# Redesigning an Antibody Interface, Candidate by Candidate

The target is an HTH merR-type domain-containing protein from Pseudomonadota.

Target sequence, numbered sequentially: MKTYAISEVAARLGLSAHALRYYERAGLLDPVTRVAGRRRYAETDLAWIRFIQRLRATGMPMRQIGGYAQLRRQGEASVDARLALLQEHLQRLAVRESELVAHRAALTEKIEVYRRMQRSAVSNSGKGERK

Starting antibody, heavy-chain and light-chain variable domains, each numbered sequentially: VH: EVQLQESGPSLVKPSQTLSLTCSVTGDSKTINYLSWIRKFPGNKLEYMGYIILSIYTYYHPSLKSRISITRDTSKNQYYLQLNSVTTEDTATYYCASNIGRVWGAGTTVTVSS VL: DIVLTQSPATLSVTPGDSVSLSCRASQSVSNLRHWYQQKSHESPRLLIKYGTTLVSGIPSRFSGSGSGTDFTLSINSVETEDFGMYFCQQVYSATRTFGGGTKLEIK

A model of the two together, with the target as the first chain:
């Protein structure tokens, strides 16, 4: 089985070694296997860390990520609870998406206001220099 | 094995707050999430909401303005609070664990003046 | 909101008959669906979880089948202890809606 040193995981996932150690201390990861005193990560550990990154990037509170990790350790007994957490998170994402669409529309409108002002200024600028 | 039992008043007046307790006995550490469900006269079931560990609660949208679900891990108890009740809240109230593997016996609550 | 419609509302049978109870969802709920039995003066009992998985301790005469929009609880050779109410539930969405129930009664 291929395993990775902490520096290799950090490079592959775009994380610092400090963040990876924090994930372990915070209980988001099970204690990572050590060989000769050094952490060794399996491919399944990388897949799990990528999922944590996705939850964080989409704004799941750390307390809920920690609860998800706690539930995950229980296997099939917690599938319903884990599903419920992800369903709620997905609903919050949908709300955020709608907000971003509205913000983008408002920005687009503002840009068009300035383009109209620029066109008017060009009409009047035949007398002056532009820097 | 886990056992659930609801307790609370059997009669509540309109506009008051209904408060119920779900007591857990047995292997309480196997409960990852606890639900409150009610059965109206006429055999209609309504899923009211749930609490996952102590980190997340869900409330049915029709109840969201007046429902609260909480837990006390030291007492192995879960609580339902429903504010501003009306006669339409008359039902048998159940707590249930996880995917409904274990249910309490239910407690019938009548809302009447 | 996902609506579950159970049919028939009442099913009258003789012990020994085989029956099928239907549940139709207003949108696909995948395999995120359950079946419960509730006898008079008892709490609901989980029979089938995740569409087709028989819960430990439930007799093998019960089975679940179907799709995410049309699903069925089957009882092979109904026994007298099987009479009562049957409910489907979806857990695809957080609302976790129940169907209106089917009453299985003796003919």
């Amino acid at each position: 089985m291929k395993t990775y040193a902490i520096s290799e995981v950090a490079a592959r996932l775009g994380l610092s070694a400090h963040a990876l150690r924090y994930y372990e201390r915070a209980g988001l990861l099970d204690p990572v296997t050590r060989v000769a005193g050094r952490r060794r990560y399996a491919e399944t550990d990388l897949a799990w860390i990528r999922f944590i990154q996705r939850l964080r990037a989409t704004g799941m509170p750390m307390r809920q990520i920690g609860g998800y990790a706690q539930l995950r350790r229980q296997g099939e007994a917690s599938v319903d609870a884990r599903l419920a957490l992800l369903q709620e998170h997905l609903q919050r994402l949908a709300v955020r998406e709608s907000e971003l669409v509205a913000h983008r529309a408002a920005l687009t409108e503002k840009i068009e206001v300035y383009r109209r002002m620029q066109r008017s200024a060009v009409s009047n600028s035949g007398k002056g220099e532009r820097k | 094995e886990v056992q659930l039992q609801e307790s609370g008043p059997s009669l509540v007046k309109p506009s008051q707050t209904l408060s119920l307790t779900c007591s857990v006995t047995g292997d309480s550490k196997t409960i990852n999430y606890l639900s409150w469900i009610r059965k109206f006269p006429g055999n209609k079931l309504e899923y009211m909401g749930y609490i996952i560990l102590s980190i997340y609660t869900y409330y049915h949208p029709s109840l969201k303005s007046r429902i609260s679900i909480t837990r006390d891990t030291s007492k192995n108890q879960y609580y339902l609070q429903l504010n501003s009740v009306t006669t339409e809240d008359t039902a048998t109230y159940y707590c249930a664990s996880n995917i409904g593997r274990v249910w309490g016996a239910g407690t019938t609550v009548t809302v009447s003046s | 909101d996902i609506v579950l419609t159970q049919s028939p509302a009442t099913l009258s049978v003789t012990p020994g008959d085989s029956v099928s109870l239907s549940c139709r969802a207003s949108q696909s709920v995948s395999n995120l669906r359950h079946w419960y039995q509730q006898k008079s003066h008892e709490s609901p009992r989980l029979l089938i979880k995740y569409g087709t998985t028989l819960v430990s301790g439930i007799p093998s005469r019960f089975s679940g089948s179907g799709s995410g929009t049309d699903f069925t609880l089957s009882i092979n050779s109904v026994e007298t202890e099987d009479f009562g109410m049957y409910f489907c539930q979806q857990v695809y969405s957080a609302t976790r809606t129940f169907g209106g129930g089917t009453k299985l009664e003796i003919k």

Every structure and every binding effect described here is computed from structural models; none has been measured.

## Heavy-chain Y33K with heavy-chain I55V

What happens when Y33 in CDR-H1 becomes lysine and I55 in CDR-H2 becomes valine? The pair is predicted to boost binding, and both substitutions enter the working design. Heavy-chain Y33 hydrogen-bonds to target D80 and packs against D80 and A81; K33 forms a salt bridge with D80 instead. I55 touches target R63, G67 and L85, while the smaller V55 rests on R63 and Q64. A positive charge facing the acidic D80 probably helps, though the two changes are not tested apart.

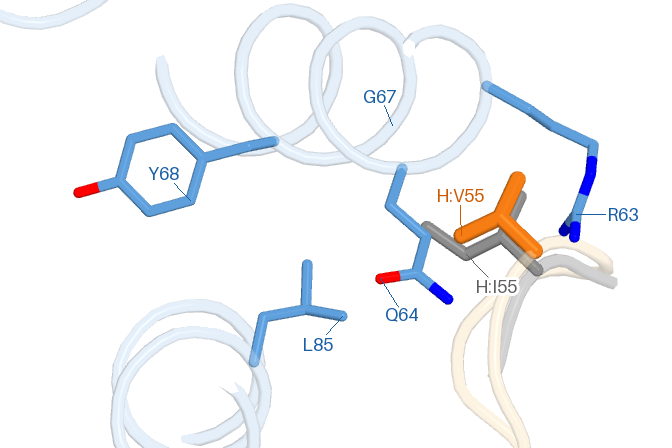
Heavy-chain I55V in close-up, with the old side chain in gray, the new one in orange and target residues R63, Q64, G67, Y68 and L85 in blue. Dashes in these pictures mark polar contacts in a single prediction; the description keeps to bonds found in a majority of the models.

## Heavy-chain L53V with light-chain V91H

Can CDR-H2 take a shorter side chain at L53 while V91 in CDR-L3 becomes histidine? This candidate is far less likely to bind, by the model, so the working design stays as it is. There, heavy-chain L53 packs against target G67 and L71, and the backbone of light-chain V91 hydrogen-bonds to Q87. With both positions changed, the model no longer settles on a reliable placement for the antibody. Valine fills less space than leucine and histidine is more polar than valine, but the result cannot be assigned to either.

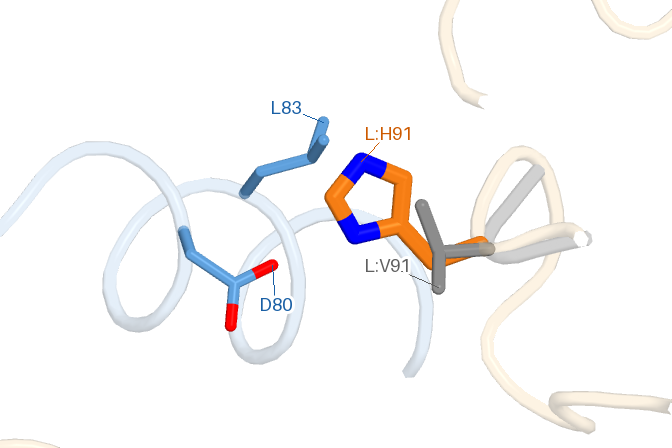
Light-chain V91H in close-up, with target residues D80 and L83.

## Heavy-chain L53I with heavy-chain N98S

Would isoleucine, an isomer of leucine, serve at position 53 if N98 in CDR-H3 also becomes serine? Binding is predicted to diminish greatly, and neither substitution is kept. L53 again starts out against target G67 and L71, whereas N98 makes only a marginal contact with D80. The new pair leaves no dependable docking arrangement to read contacts from. Isoleucine is as greasy as leucine but branches differently, so shape may matter at position 53; the part played by N98S remains open.

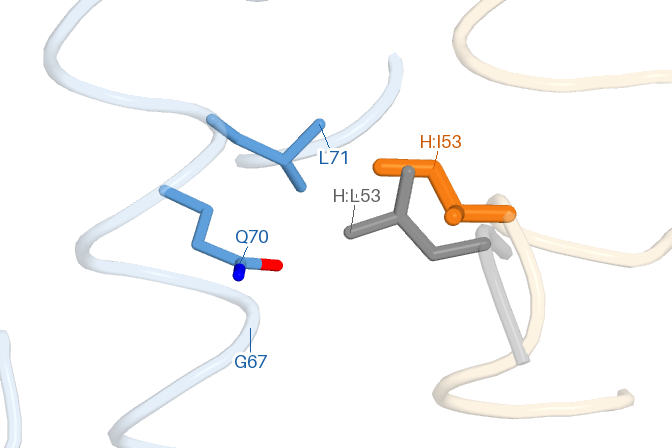
Heavy-chain L53I in close-up, with target residues G67, Q70 and L71.

## Heavy-chain L53Y with light-chain S93D

What if position 53 carries a large aromatic ring, and S93 in CDR-L3 gains a negative charge as aspartate? By the model, this candidate is much less likely to bind, and the working design is unchanged. Its L53 sits on target G67 and L71, while light-chain S93 just grazes Q87. Once both are replaced, the predicted complex has no trustworthy interface. Tyrosine is bulkier than leucine and may not fit the same space, but the added charge on the light chain could also contribute.

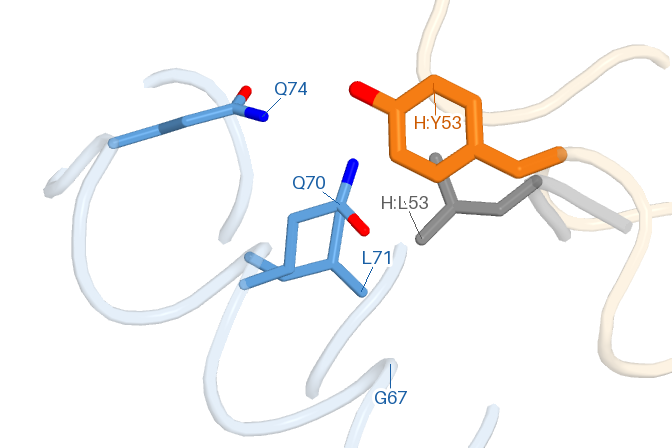
Heavy-chain L53Y laid onto the earlier design's pose, with target residues G67, Q70, L71 and Q74.

## Heavy-chain I99V with light-chain Y92F

Does it matter if I99 in CDR-H3 is trimmed to valine and Y92 in CDR-L3 loses its hydroxyl as phenylalanine? Hardly: binding is predicted to stay about the same, and the working design keeps I99 and Y92. Heavy-chain V99 still packs against target D80, as I99 does. Light-chain F92 still hydrogen-bonds to Q87 through its backbone, which does not depend on the tyrosine hydroxyl. Heavy-chain N32 also picks up a contact with S78. The preserved contacts fit the flat result.

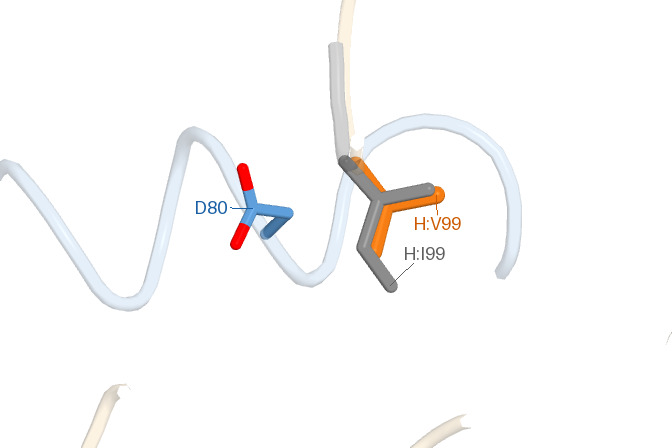
Heavy-chain I99V in close-up, with target residue D80.

## Heavy-chain L53R with light-chain L32W

How does the interface respond to a long, charged arginine at heavy-chain position 53 and a broad tryptophan at L32 in CDR-L1? The pair is predicted to diminish binding severely, so both leucines stay. In the working design, heavy-chain L53 lies against target G67 and L71, and light-chain L32 packs against L83. The altered antibody finds no convincing position on the target in the model. Arginine's charge is a poor match for greasy L71, yet the bulk of tryptophan is an equally open explanation.

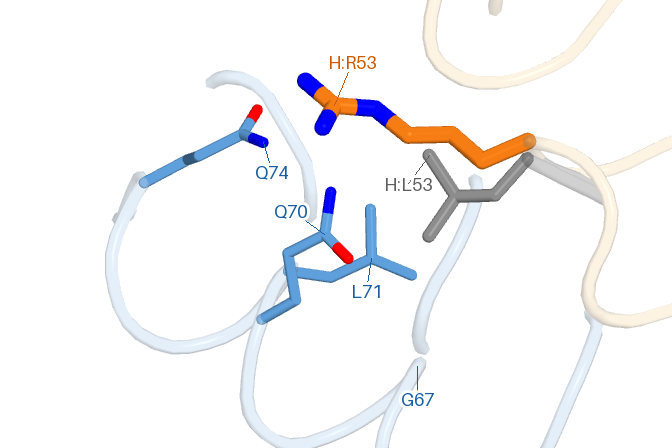
Heavy-chain L53R laid onto the earlier design's pose, with target residues G67, Q70, L71 and Q74.

## Heavy-chain V55I with light-chain R96T

Suppose position 55 in CDR-H2 returns to isoleucine and R96 in CDR-L3 becomes threonine: does the balance shift? The model expects about the same binding, and the working design retains V55 and R96. Heavy-chain I55 regains target G67 and L85 but leaves Q64. Light-chain R96 has a salt bridge with D80 and a hydrogen bond to Q87; T96 makes no lasting contact. Heavy-chain K33 now packs on D80, while I52 loses A84 and Y56 loses Q64. Gains and losses may offset one another here.

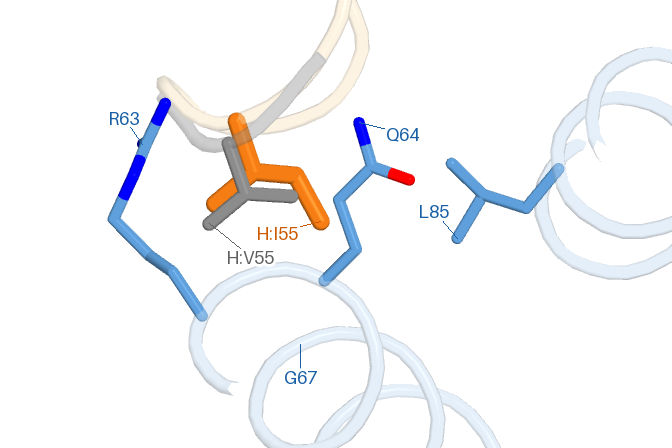
Heavy-chain V55I in close-up, with target residues R63, Q64, G67 and L85.

## Heavy-chain L53S with light-chain V91F

Could a small, polar serine replace heavy-chain L53 while light-chain V91 becomes the much larger phenylalanine? This candidate is far less likely to bind, by the model, and neither substitution is carried forward. The starting contacts are L53 against target G67 and L71, and a backbone hydrogen bond from V91 to Q87. Neither can be traced afterwards, because the predicted docking is unreliable. Serine offers little greasy surface to L71, a plausible cost, but phenylalanine at position 91 may share the blame.

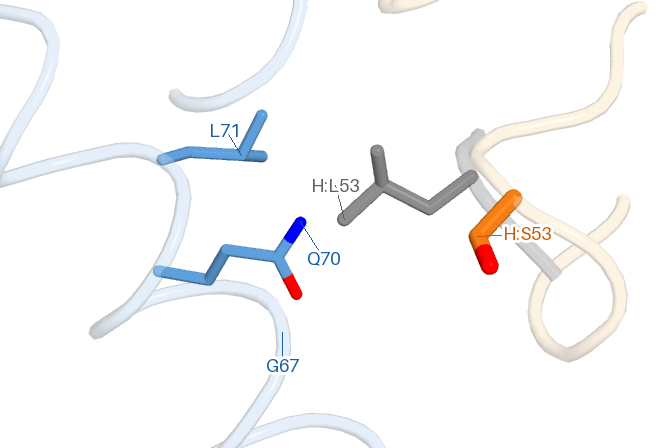
Heavy-chain L53S laid onto the earlier design's pose, with target residues G67, Q70 and L71.

## Heavy-chain Y50F with light-chain A94P

What follows from removing the hydroxyl of Y50 in CDR-H2 and placing proline at A94 in CDR-L3? Together they are predicted to boost binding, and the working design now carries F50 and P94. Heavy-chain F50 packs against target A84 just as Y50 does. Light-chain A94 only brushes Q87 and E88, whereas P94 packs firmly on Q87. Heavy-chain N32 gains S78, but I52 loses A84 and light-chain R96 loses its salt bridge with D80. Proline's larger surface may help, without proof that it drives the gain.

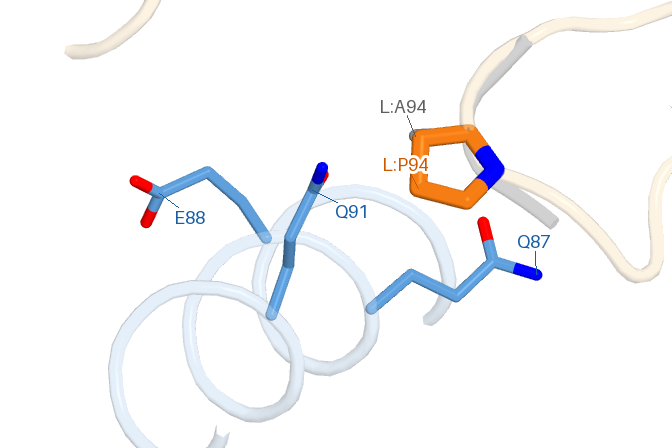
Light-chain A94P in close-up, with target residues Q87, E88 and Q91.

## Light-chain V91I with light-chain R96T

Can CDR-L3 accept a slightly larger isoleucine at V91 alongside threonine at R96? The combination is predicted to diminish binding, so V91 and R96 remain. I91 keeps the backbone hydrogen bond to target Q87. R96, which hydrogen-bonds to Q87 in the working design, gives way to a T96 with no steady contact. On the heavy chain, N32 also loses its hydrogen bond to the backbone of A77. Threonine is shorter and uncharged, so lost reach is one possible cause; I91 may contribute too.

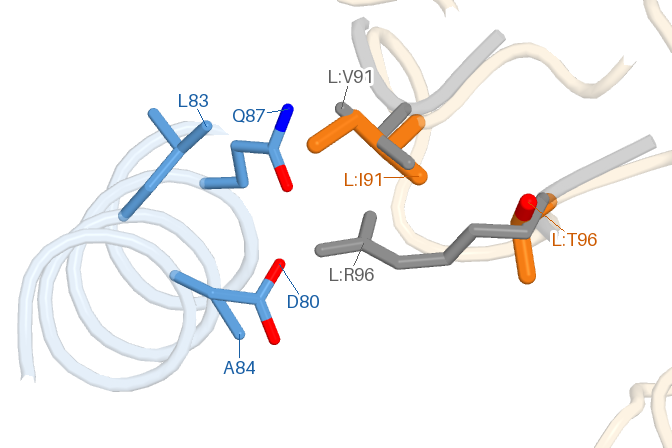
Light-chain V91I and R96T in close-up, with target residues D80, L83, A84 and Q87.

## Light-chain Y50G with light-chain S93G

What do two glycines do, one at Y50 in CDR-L2 and one at S93 in CDR-L3? By the model, this candidate is less likely to bind, and the working design stands. Light-chain Y50 makes only faint contact with target V79 and D80, and G50 makes none. G93 still grazes Q87, as S93 does. Nearby, however, V91 loses its backbone hydrogen bond to Q87 and P94 no longer packs there. Glycine has no side chain to offer the target, but the wider losses cannot be pinned on one position.

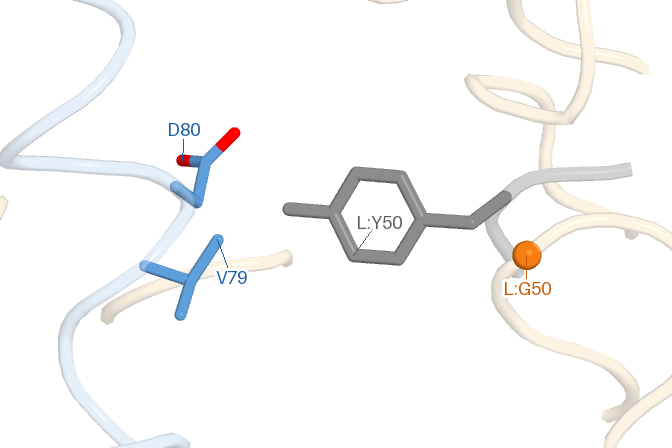
Light-chain Y50G in close-up, with target residues V79 and D80.

## Heavy-chain N32F with heavy-chain Y56L

Is there a place for phenylalanine at N32 in CDR-H1 and leucine at Y56 in CDR-H2? The pair is predicted to boost binding, and both substitutions join the working design. N32 touches target L71 and S78 and hydrogen-bonds to Q74 and to the backbone of A77. F32 gives up those hydrogen bonds but packs across L71, Q74, A77 and S78. L56 keeps the contacts of Y56 with L85 and E88, and I52 regains A84. The broader greasy surface at position 32 probably compensates for the lost polar bonds.

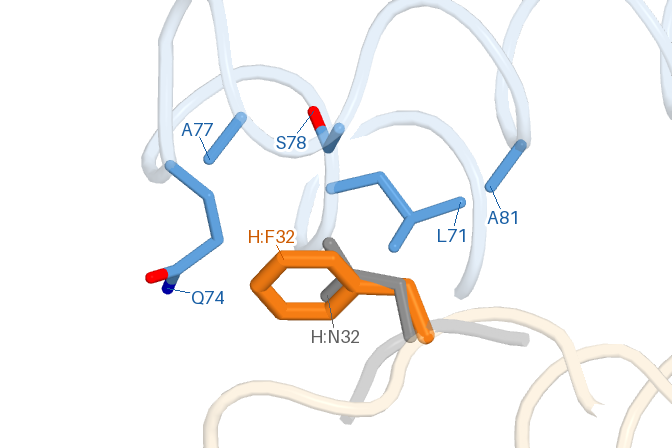
Heavy-chain N32F in close-up, with target residues L71, Q74, A77, S78 and A81.

## Heavy-chain V55F with heavy-chain L56P

What if CDR-H2 takes a bulky phenylalanine at V55 and a proline at L56 right beside it? Binding is predicted to fall sharply, and V55 and L56 are retained. V55 packs against target R63, Q64 and G67 and makes a backbone hydrogen bond to Q64; F55 keeps only R63. L56 covers L85 and E88, but P56 has no steady contact. Neighboring S54 also loses its backbone hydrogen bond to R63. Phenylalanine may be too large here, though proline's effect cannot be separated from it.

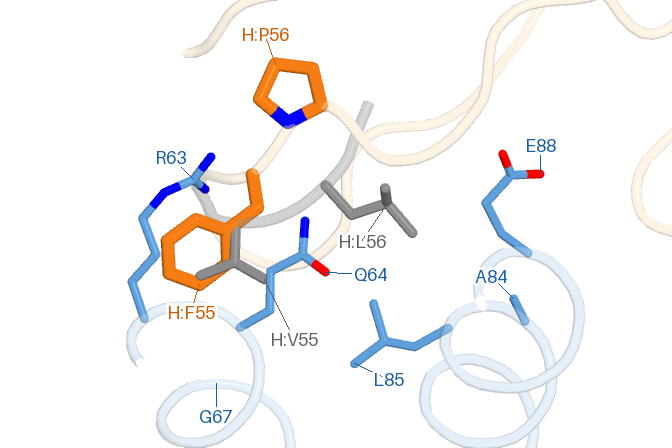
Heavy-chain V55F and L56P in close-up, with target residues R63, Q64, G67, A84, L85 and E88.

## Heavy-chain F50Y with heavy-chain S54N

Does restoring tyrosine at heavy-chain position 50 pay off when S54 in CDR-H2 also becomes asparagine? This candidate is more likely to bind, by the model, so the working design takes on Y50 and N54. Y50 packs on target A84, exactly as F50 does. S54 has a backbone hydrogen bond to R63, while N54 merely skims that residue. The listed contacts do not explain the improvement: one is unchanged and the other weakens.

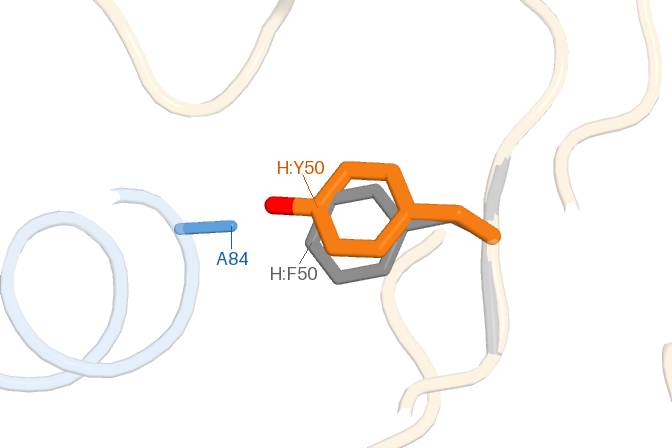
Heavy-chain F50Y in close-up, with target residue A84.

## Heavy-chain Y58F with light-chain L32A

How much rides on the hydroxyl of Y58 in CDR-H2 and the bulk of L32 in CDR-L1? Replacing them with phenylalanine and alanine is predicted to diminish binding greatly, and the working design keeps both originals. Heavy-chain Y58 packs on target E88 and hydrogen-bonds to Q91; F58 only skims E88 and loses the bond. Light-chain L32 packs on L83, a contact A32 is too small to hold steadily. Light-chain P94 also loses E88. Phenylalanine's missing hydroxyl likely accounts for the lost hydrogen bond, but the overall drop belongs to the pair.

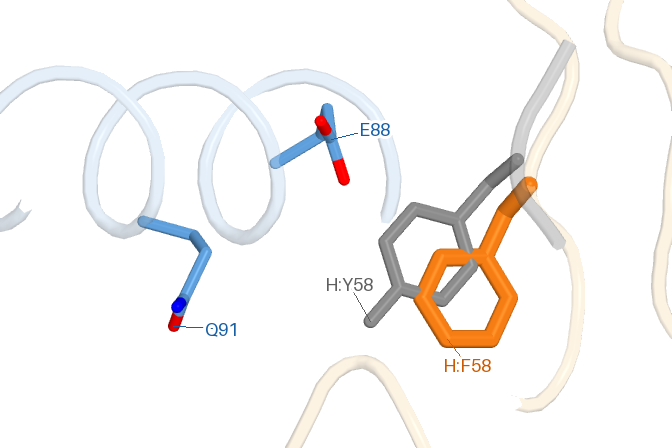
Heavy-chain Y58F in close-up, with target residues E88 and Q91.

## The overall best

The best candidate is the working design that gained heavy-chain Y50 and N54. Relative to the start, it carries heavy-chain N32F, Y33K, S54N, I55V and Y56L, plus light-chain A94P; heavy-chain Y50 is back to its original tyrosine. It is predicted to bind far better than the starting antibody, with moderate confidence in the modelled interface.

Final antibody, heavy chain and light chain: VH: EVQLQESGPSLVKPSQTLSLTCSVTGDSKTIFKLSWIRKFPGNKLEYMGYIILNVLTYYHPSLKSRISITRDTSKNQYYLQLNSVTTEDTATYYCASNIGRVWGAGTTVTVSS VL: DIVLTQSPATLSVTPGDSVSLSCRASQSVSNLRHWYQQKSHESPRLLIKYGTTLVSGIPSRFSGSGSGTDFTLSINSVETEDFGMYFCQQVYSPTRTFGGGTKLEIK

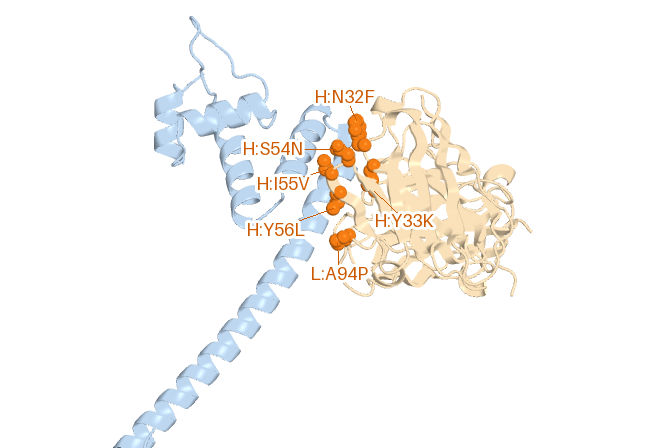
The whole final complex, with the target in pale blue, the antibody in pale orange and the side chains that differ from the start as orange spheres.

## What this target wants from a binder

The predictions favor a mostly greasy heavy-chain surface with a few well-placed polar partners. At position 32, phenylalanine suits the patch formed by target L71, Q74, A77 and S78. At 33, lysine answers the charge of D80. Position 53 is best left as leucine against G67 and L71: valine, isoleucine, tyrosine, arginine and serine all accompany large predicted losses, although each arrives with a second substitution.

Elsewhere in CDR-H2, position 55 accepts valine or isoleucine, while phenylalanine appears only in a failing pair. Leucine at 56 covers L85 and E88; proline there loses both. Either tyrosine or phenylalanine at 50 can pack on A84. Tyrosine at 58 is worth keeping for E88 and Q91. In CDR-H3, isoleucine or valine at 99 serves against D80.

On the light chain, leucine at 32 meets L83, and proline at 94 adds surface near Q87, E88 and Q91. Valine at 91 is the safest choice, since every replacement accompanies a predicted loss, always beside another change. Position 92 tolerates tyrosine or phenylalanine because its backbone makes the bond to Q87. Arginine at 96 is useful but perhaps not essential: threonine appears once with little change and once with a loss.

Above all, the predictions advise against disturbing heavy-chain L53, crowding or kinking CDR-H2 around 55 and 56, and stripping side chains from the light-chain loops. Because substitutions always come in pairs, these are leads to test one at a time.